Designing an antibody Fv against ribosomal-protein-alanine acetyltransferase

This site on ribosomal-protein-alanine acetyltransferase from Alphaproteobacteria mixes greasy side chains, charges of both signs and exposed loop backbone. An antibody has to cover the nonpolar patches without leaving the polar groups beside them buried and unpaired.

Target sequence: MTMRTDDVPDDVKPSDLMVLKTGIEGADIVFALHQACFPPGSGERWSHTDLCEVLRMPGTLALIASRDDQPLGYGLARFAADECELLSLAVADPQRRSGVAHALVGHLIHLCRNRSMARLFLEVREDNEAARALYNKSGFKMVGRRPRYYKMANGTAKDAVTMAYSLND

Starting Fv: VH: QVQLVQSGAEVKKPGASVKVSCKASGYTFTDYDMHWVRQAPGQGLEWMGYIIPELGKTKYNEKFKGKATMTSDTSASTAYMELSSLRSDDTAVYYCARDLNFYLQLDYWGQGTTVTVSS VL: DIVMTQSPSTLSASVGDRVTITCKASQSVGYELAWYQQKPGKAPKLLISDARTLASGVPSRFSGSGSGTEFTLTISSLQPDDFATYFCQQSWDGLLTFGQGTKLEIK

Structure prediction before any mutation:
């Protein structure tokens, strides 16, 4: 017996919103969304070269959420052994708070469950309240903190909060 | 070039066992899951299960639990599928196939191994 | 268990025709659907992943569409190389379930 998302009201996934898997072939779309979401000097910005290097690594997966073939957001993850790391998640304005981020995270959890991963984890800036609230609501729990992990362009630093979703419990 | 090369055809009597091998090349064996799919003569495709080589962890189609045992040898980049207590209705072509980047979608397939069970 | 049903079971067509093969799931599978082509005596070949994404090296005359419970594989202009059996496959529940297949034959 299997209970899946179609047994749950789906008011955040209209018929024209879809989440698709991609790799290096989707790099330009992921990069454009990344640039739109992470301004220069944020400490979280990747170069196109860095993104392509990550996407070519075995175990790397990108998710692109689209509506009517318009990309709205992405998630970038890496599977290694029995763990998955969410490396980057972004939703382009004006689609923030429209359920796109929740759909991306939910789809990643679904993929991890189907592949019998032990956990999904991520690191997020301590002051990113919106992302932390999203992850808490999605079932992630704080499991650690890395002091001064994010270096900002203005010379200050921010802590990384490590959050995890346990799939075996 | 990703390549999956399977062991040769087997003829067995009912009650025997058979172990099919699938040697992978052209990629890092432990980075991808390996699936087994069977096709009885004139029939469609039937998924049997997979192994995660790095972990030795398996998932079986319920129909094949107790019939099939999937293992791997990471030092030889080889997956194995053993069928026990063979019956005539186990006669089929057995394929190994690689999982496309955790998609549960099979991007490269072995050539198939014909197992014939006859009295 | 999720059941995948293809229609038609057999399809006769001529070179140049546009053909459509349908796959129905007994419950929603989201976009977790792949299409495979199999020629006699050969292993299956992946054509479409995630309902609509062409696999590497697959000609653009192949396309996929649909979501949820109904999916379609379309060949826009049939070529001699396209006469084969086609299978859909879902993975929504972490299991792989194939449709029974559609044999595409020359008219």

Every structure and binding effect here comes from a prediction model's assessment of the interface, with nothing measured. Binder residues carry H: for the heavy chain or L: for the light chain, and target residues have no prefix. Numbering is sequential along each chain. Each mutant is built on, and compared with, the best design so far.

The first mutant combines L:Tyr31Val with L:Asp93Gln, and the modelled interface deteriorates. In the starting design, L:Tyr31 of CDR-L1 lies against Met18 and Leu20, while L:Asp93 of CDR-L3 only grazes the target. Valine may be too short to cover that nonpolar patch, but the mutant has no reliable pose and the two effects cannot be separated.

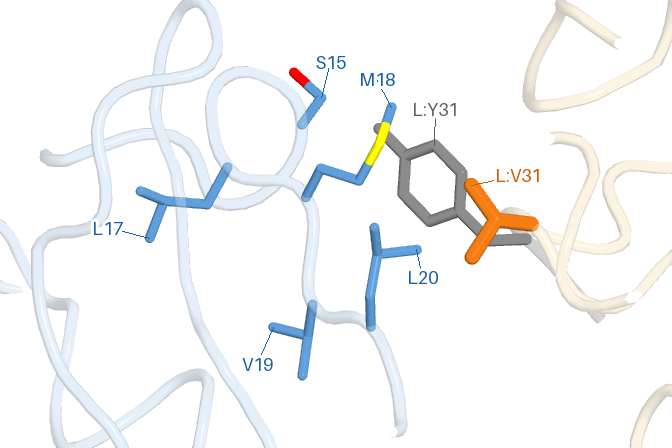
L:Tyr31Val near Met18, Val19 and Leu20, with the old side chain gray, the new one orange and target residues blue. Throughout, dashed lines are the polar contacts of just the one model drawn; the text goes by what most predictions agree on, which may be fewer bonds.

Pairing L:Tyr31Arg with L:Gly94Leu is predicted to weaken binding greatly. Arginine brings a charge to the same greasy patch, and leucine may restrict the CDR-L3 backbone where glycine hydrogen bonds to Asn114. Both explanations are inferences, since the model cannot place this mutant with confidence.

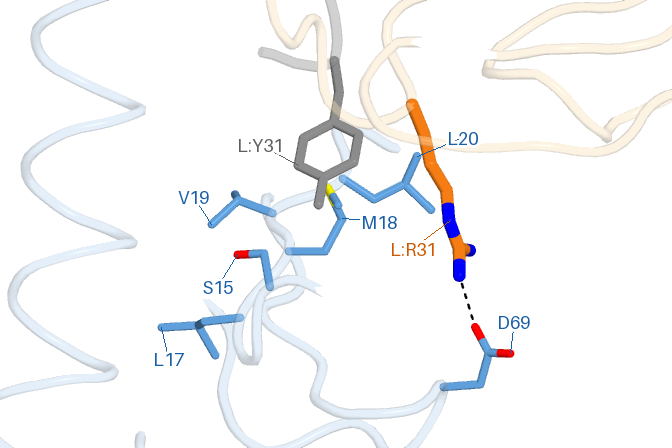
L:Tyr31Arg beside Met18, Leu20 and Asp69.

With L:Glu32Lys alone, the modelled interaction gets weaker. This CDR-L1 glutamate forms a salt bridge with Lys21. No dependable pose emerges, but reversing the charge presumably turns attraction into repulsion.

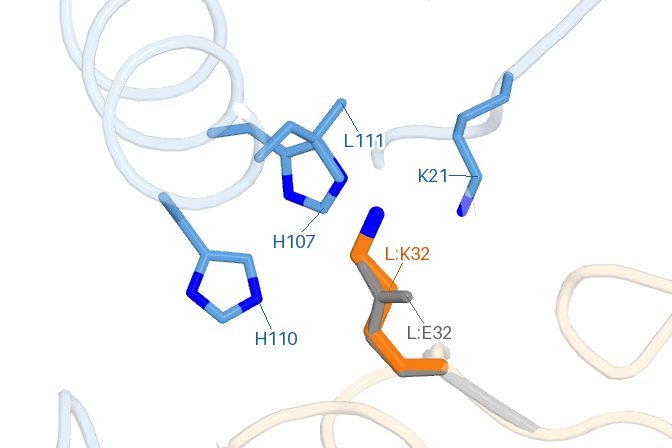
L:Glu32Lys, overlaid on the earlier pose, near Lys21, His107 and His110.

The mutant carrying H:Phe102Tyr and L:Ser91Leu is inferior by the score. Beforehand, H:Phe102 in CDR-H3 rests on Gly59, Phe79 and Arg115, and the backbone of L:Ser91 in CDR-L3 bonds to Asn114. One mutation adds a hydroxyl and the other adds nonpolar bulk, but the resulting pose is too uncertain to show what either does.

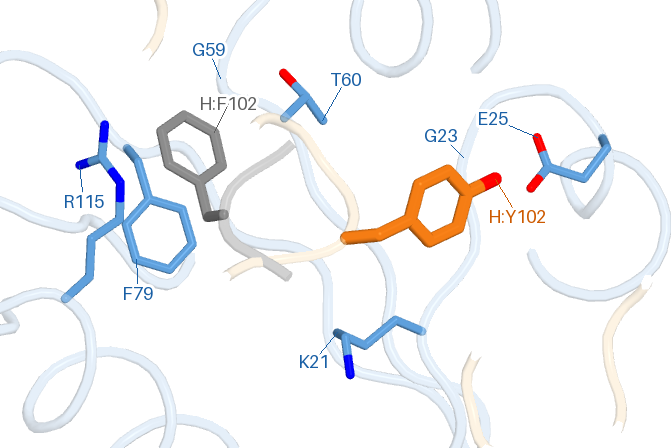
H:Phe102Tyr, overlaid on the earlier pose, near Gly59, Phe79 and Arg115.

H:Phe102Tyr by itself is predicted to strengthen binding and is carried forward. The ring stays on Gly59 and Phe79 and now meets Met117. The residue also hydrogen bonds to the Ala81 backbone, plausibly through its new hydroxyl, and uses its own backbone to bond to Arg115. Nearby, H:Tyr50 gains a bond to Ser116 and H:Asn101 gains one to Gly59, while the losses include the H:Asp33 salt bridge to Arg115 and the L:Gly94 bond to Asn114. This points to L:Ser91Leu as the liability in the previous pair.

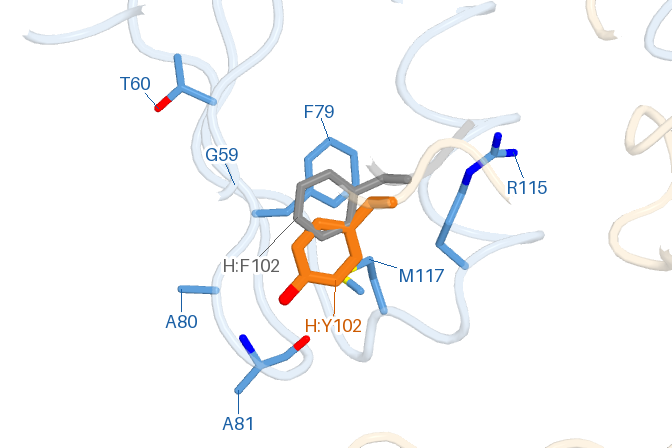
H:Phe102Tyr among Gly59, Phe79, Ala81 and Met117.

Next come H:Tyr103Trp and H:Leu104Ile, and the modelled interface deteriorates sharply. Tryptophan still covers Lys21 and Leu61 and also touches Thr22, but the backbone bond from this position to Arg115 disappears. Isoleucine only brushes Asn114, whereas leucine sits against both Asn114 and Arg115. H:Tyr102 also loses its bond to Ala81, suggesting that the larger ring, the altered branching or both displace CDR-H3.

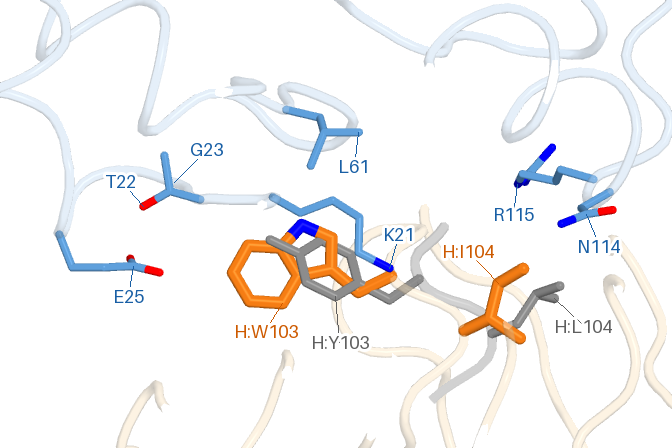
H:Tyr103Trp and H:Leu104Ile with Lys21, Leu61, Asn114 and Arg115.

A mutant with H:Leu55Asn and H:Tyr103Asp is predicted to bind far more weakly. H:Leu55 in CDR-H2 normally leans on Ala81 and Asp82, and H:Tyr103 on Lys21 and Leu61. Both replacements are polar and may be costly to strip of water there, although there is no trustworthy pose to check.

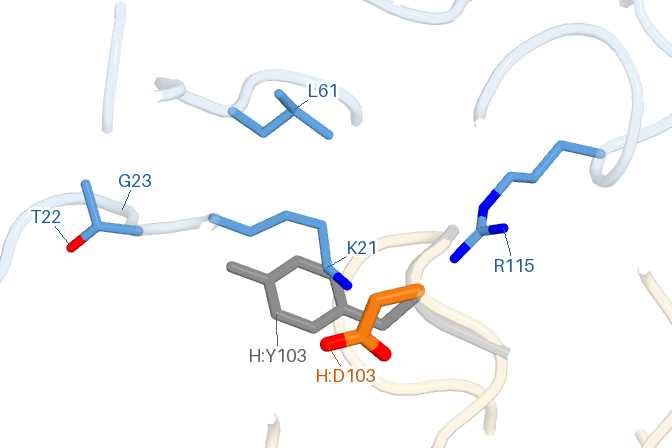
H:Tyr103Asp near Lys21, Leu61 and Arg115.

The single mutation H:Asn101Thr makes the modelled interaction much weaker. This CDR-H3 asparagine hydrogen bonds to the backbones of Gly59 and Thr60, while threonine manages only a glancing contact with Arg115. The bonds from H:Tyr50 to Ser116 and from H:Tyr102 to Ala81 go too, and the returning H:Asp33 salt bridge does not compensate. A shorter, beta-branched side chain may both miss the target loop and disturb its neighbors.

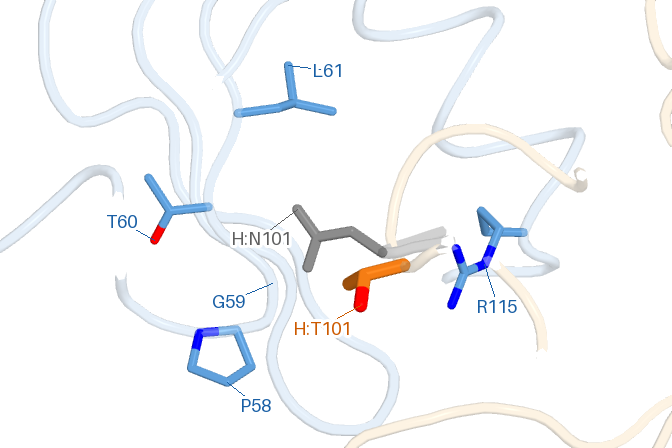
H:Asn101Thr beside Gly59, Thr60 and Arg115.

With H:Tyr103Gly and L:Ala55Arg together, the modelled interface improves, and both mutations are kept. Glycine gives up the ring's contacts with Lys21 and Leu61 but preserves the backbone bond to Arg115. In CDR-L2, where alanine has no steady partner, the long arginine reaches Glu25 and forms a salt bridge. That charge pair is a plausible source of the gain, though neither mutation is tested alone.

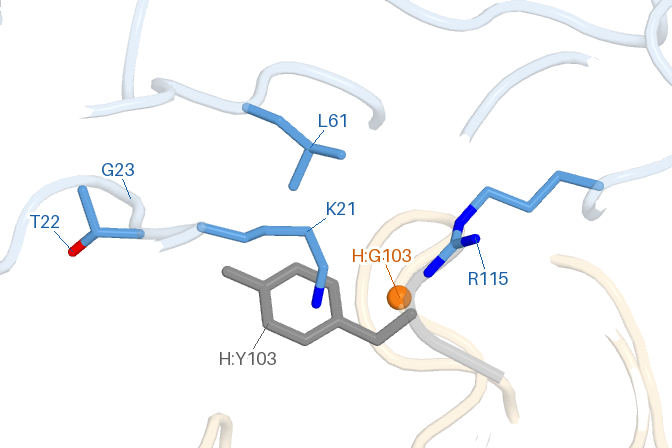
H:Tyr103Gly near Lys21, Leu61 and Arg115.

Combining L:Asp50Thr with L:Arg55Tyr gives a mutant that is far inferior by the score. Threonine still touches Lys21 but cannot replace the aspartate's salt bridge, and tyrosine finds no lasting contact in place of the bridge to Glu25. H:Tyr102 also lets go of Ala81 and Met117. CDR-L2 therefore seems to contribute mainly through complementary charges.

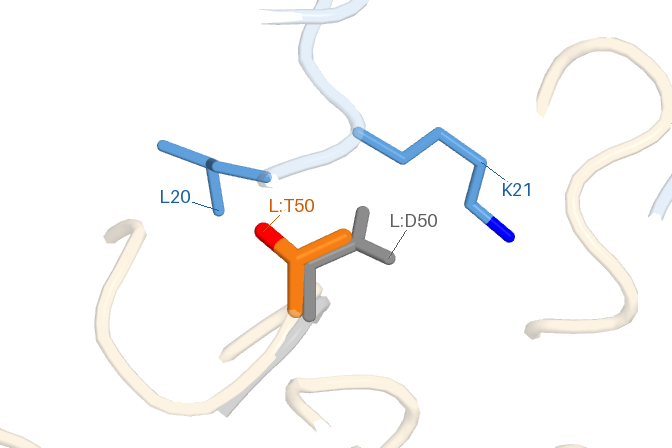
L:Asp50Thr next to Leu20 and Lys21.

L:Trp92Gln plus L:Asp93Gln is predicted to weaken binding severely. In the best design so far, L:Trp92 of CDR-L3 lies against His107 and His110 on a target helix, with its backbone bonded to His110 and Asn114. L:Asp93 hardly reaches Asn114. The mutant cannot be placed reliably, but those earlier contacts make the tryptophan the likelier loss.

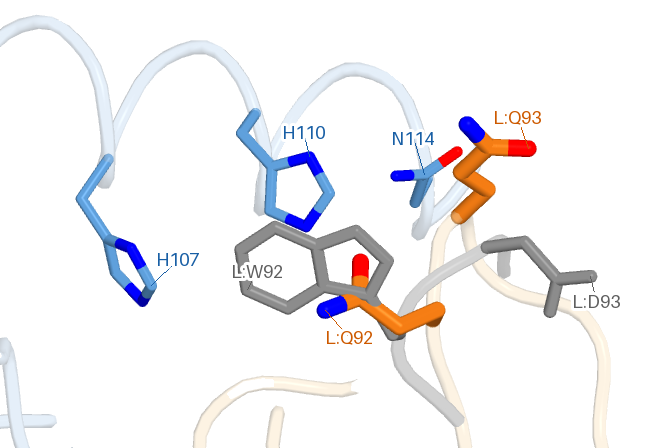
L:Trp92Gln and L:Asp93Gln, overlaid on the earlier pose, with His107, His110 and Asn114.

When L:Trp92Gln is made alone, the modelled interface again deteriorates badly. Glutamine retains contact with His110 and the backbone bond to Asn114, but loses His107 and the backbone bond to His110. The salt bridges from L:Glu32 to Lys21 and from L:Arg55 to Glu25 also break. The broad, rigid indole may help seat the whole light chain in a way that a flexible amide cannot.

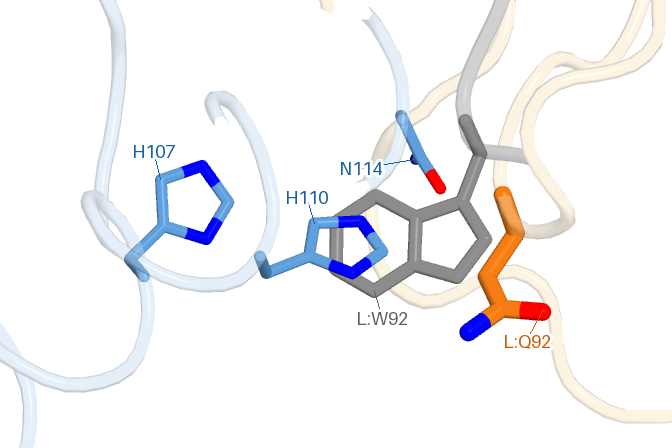
L:Trp92Gln facing His107, His110 and Asn114.

The mutant with H:Tyr102Glu and L:Tyr31Val is predicted to bind much more weakly. It removes one ring from Gly59, Phe79 and Met117 and another from Met18, Val19 and Leu20, and no convincing pose remains. A carboxylate probably suits the first patch poorly, but the valine could share the blame.

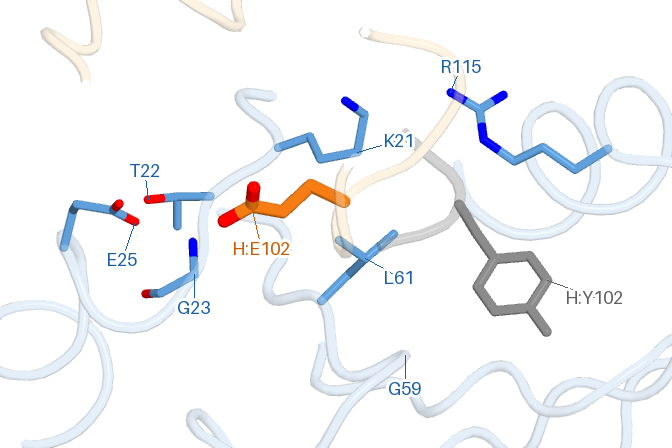
H:Tyr102Glu, overlaid on the earlier pose, near Lys21, Gly59, Leu61 and Arg115.

With H:Ile52Arg and H:Tyr102Phe, the Fv is predicted to bind more tightly, making this the best design so far. Isoleucine in CDR-H2 simply rests on Ala81, whereas arginine keeps that contact and hydrogen bonds to the backbones of Ala81, Arg115 and Ser116. Phenylalanine gives up the bond to Ala81 but holds the tyrosine's other contacts. Guanidinium is a good donor to exposed carbonyls, so the arginine may take over the hydroxyl's job, although the pair does not isolate its effect.

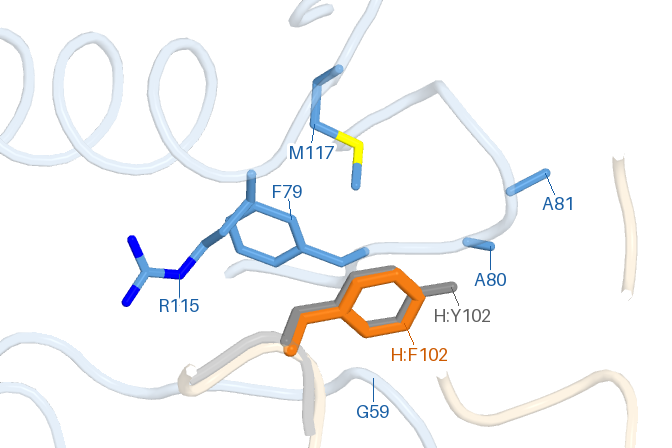
H:Tyr102Phe among Gly59, Phe79, Ala81 and Met117.

On adding H:Asp31Ile and H:Leu104Pro, the modelled interaction gets weaker. Either residue at position 31 in CDR-H1 touches Pro58, but proline loses the leucine's contact with Arg115. The bonds from H:Asn101 to Gly59 and from H:Gly103 to Arg115 vanish as well, which would fit proline's constrained backbone reshaping CDR-H3.

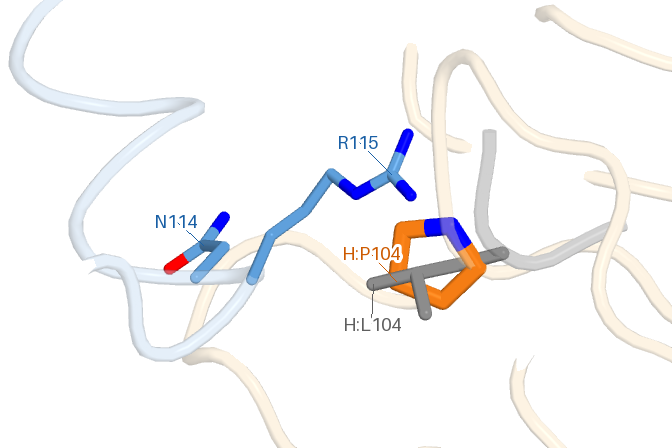
H:Leu104Pro beside Asn114 and Arg115.

The combination of H:Asn101Val and H:Phe102Trp is inferior by the score. Valine touches Phe79, but its side chain cannot supply the hydrogen bond to Gly59. Tryptophan spreads onto Lys21, Thr60 and Leu61 while losing Met117 and the backbone bond to Arg115. The wider coverage apparently does not repay the lost contacts.

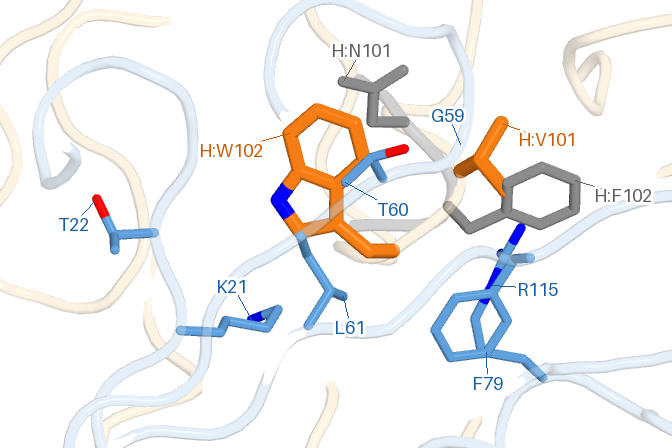
H:Asn101Val and H:Phe102Trp with Lys21, Gly59, Leu61 and Phe79.

H:Asn101Gly with H:Gly103Phe leaves predicted binding about the same, so neither is adopted. Glycine loses the bond to Gly59, while phenylalanine covers Lys21, Thr22 and Leu61 and keeps the backbone bond to Arg115. The loss and gain may cancel, and glycine may also be easier to accommodate at position 101 than branched threonine or valine.

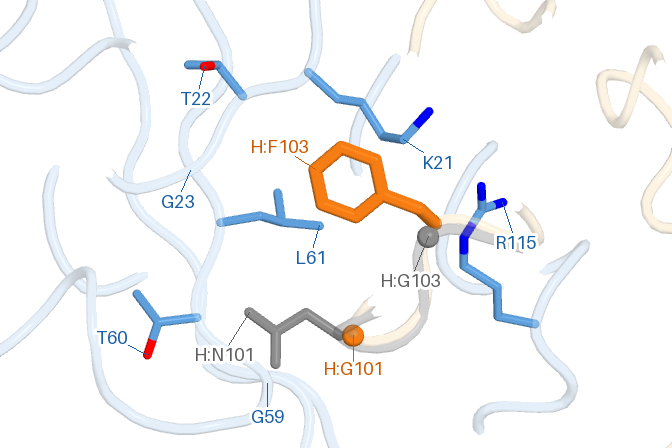
H:Asn101Gly and H:Gly103Phe with Lys21, Thr22, Gly59 and Leu61.

The best design overall carries H:Ile52Arg, H:Tyr103Gly and L:Ala55Arg, with H:Phe102 back as it began. It is far superior to the start by the score, and its interface is predicted with confidence.

Final Fv: VH: QVQLVQSGAEVKKPGASVKVSCKASGYTFTDYDMHWVRQAPGQGLEWMGYIRPELGKTKYNEKFKGKATMTSDTSASTAYMELSSLRSDDTAVYYCARDLNFGLQLDYWGQGTTVTVSS VL: DIVMTQSPSTLSASVGDRVTITCKASQSVGYELAWYQQKPGKAPKLLISDARTLRSGVPSRFSGSGSGTEFTLTISSLQPDDFATYFCQQSWDGLLTFGQGTKLEIK

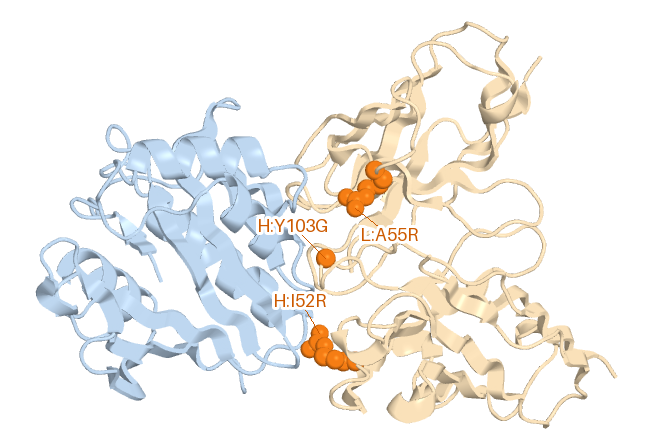
The final complex, with the target pale blue, the binder pale orange and the side chains that differ from the start as orange spheres.

For this target, the predictions favor aromatic packing surrounded by well-matched polar groups. The clearest case is L:Trp92 against His107 and His110. H:Phe102 covers Gly59, Phe79 and Met117, with tyrosine preferred there in the starting background. L:Tyr31 covers Met18 through Leu20, though it is only ever changed alongside another position.

The favored polar arrangement has hydrogen bond donors at H:Arg52 and H:Asn101 facing exposed target backbone, acids at L:Glu32 and L:Asp50 around Lys21, and L:Arg55 opposite Glu25. Heavy-chain position 103 can be glycine, phenylalanine or tyrosine in designs that preserve its backbone bond to Arg115, with leucine beside it at 104.

The single mutations argue against reversing the charge of L:Glu32, trading L:Trp92 for glutamine or H:Asn101 for threonine. Less directly, the pairs argue against leucine at L:Ser91 or L:Gly94, acids or tryptophan at heavy-chain positions 102 and 103, and isoleucine or proline at H:Leu104.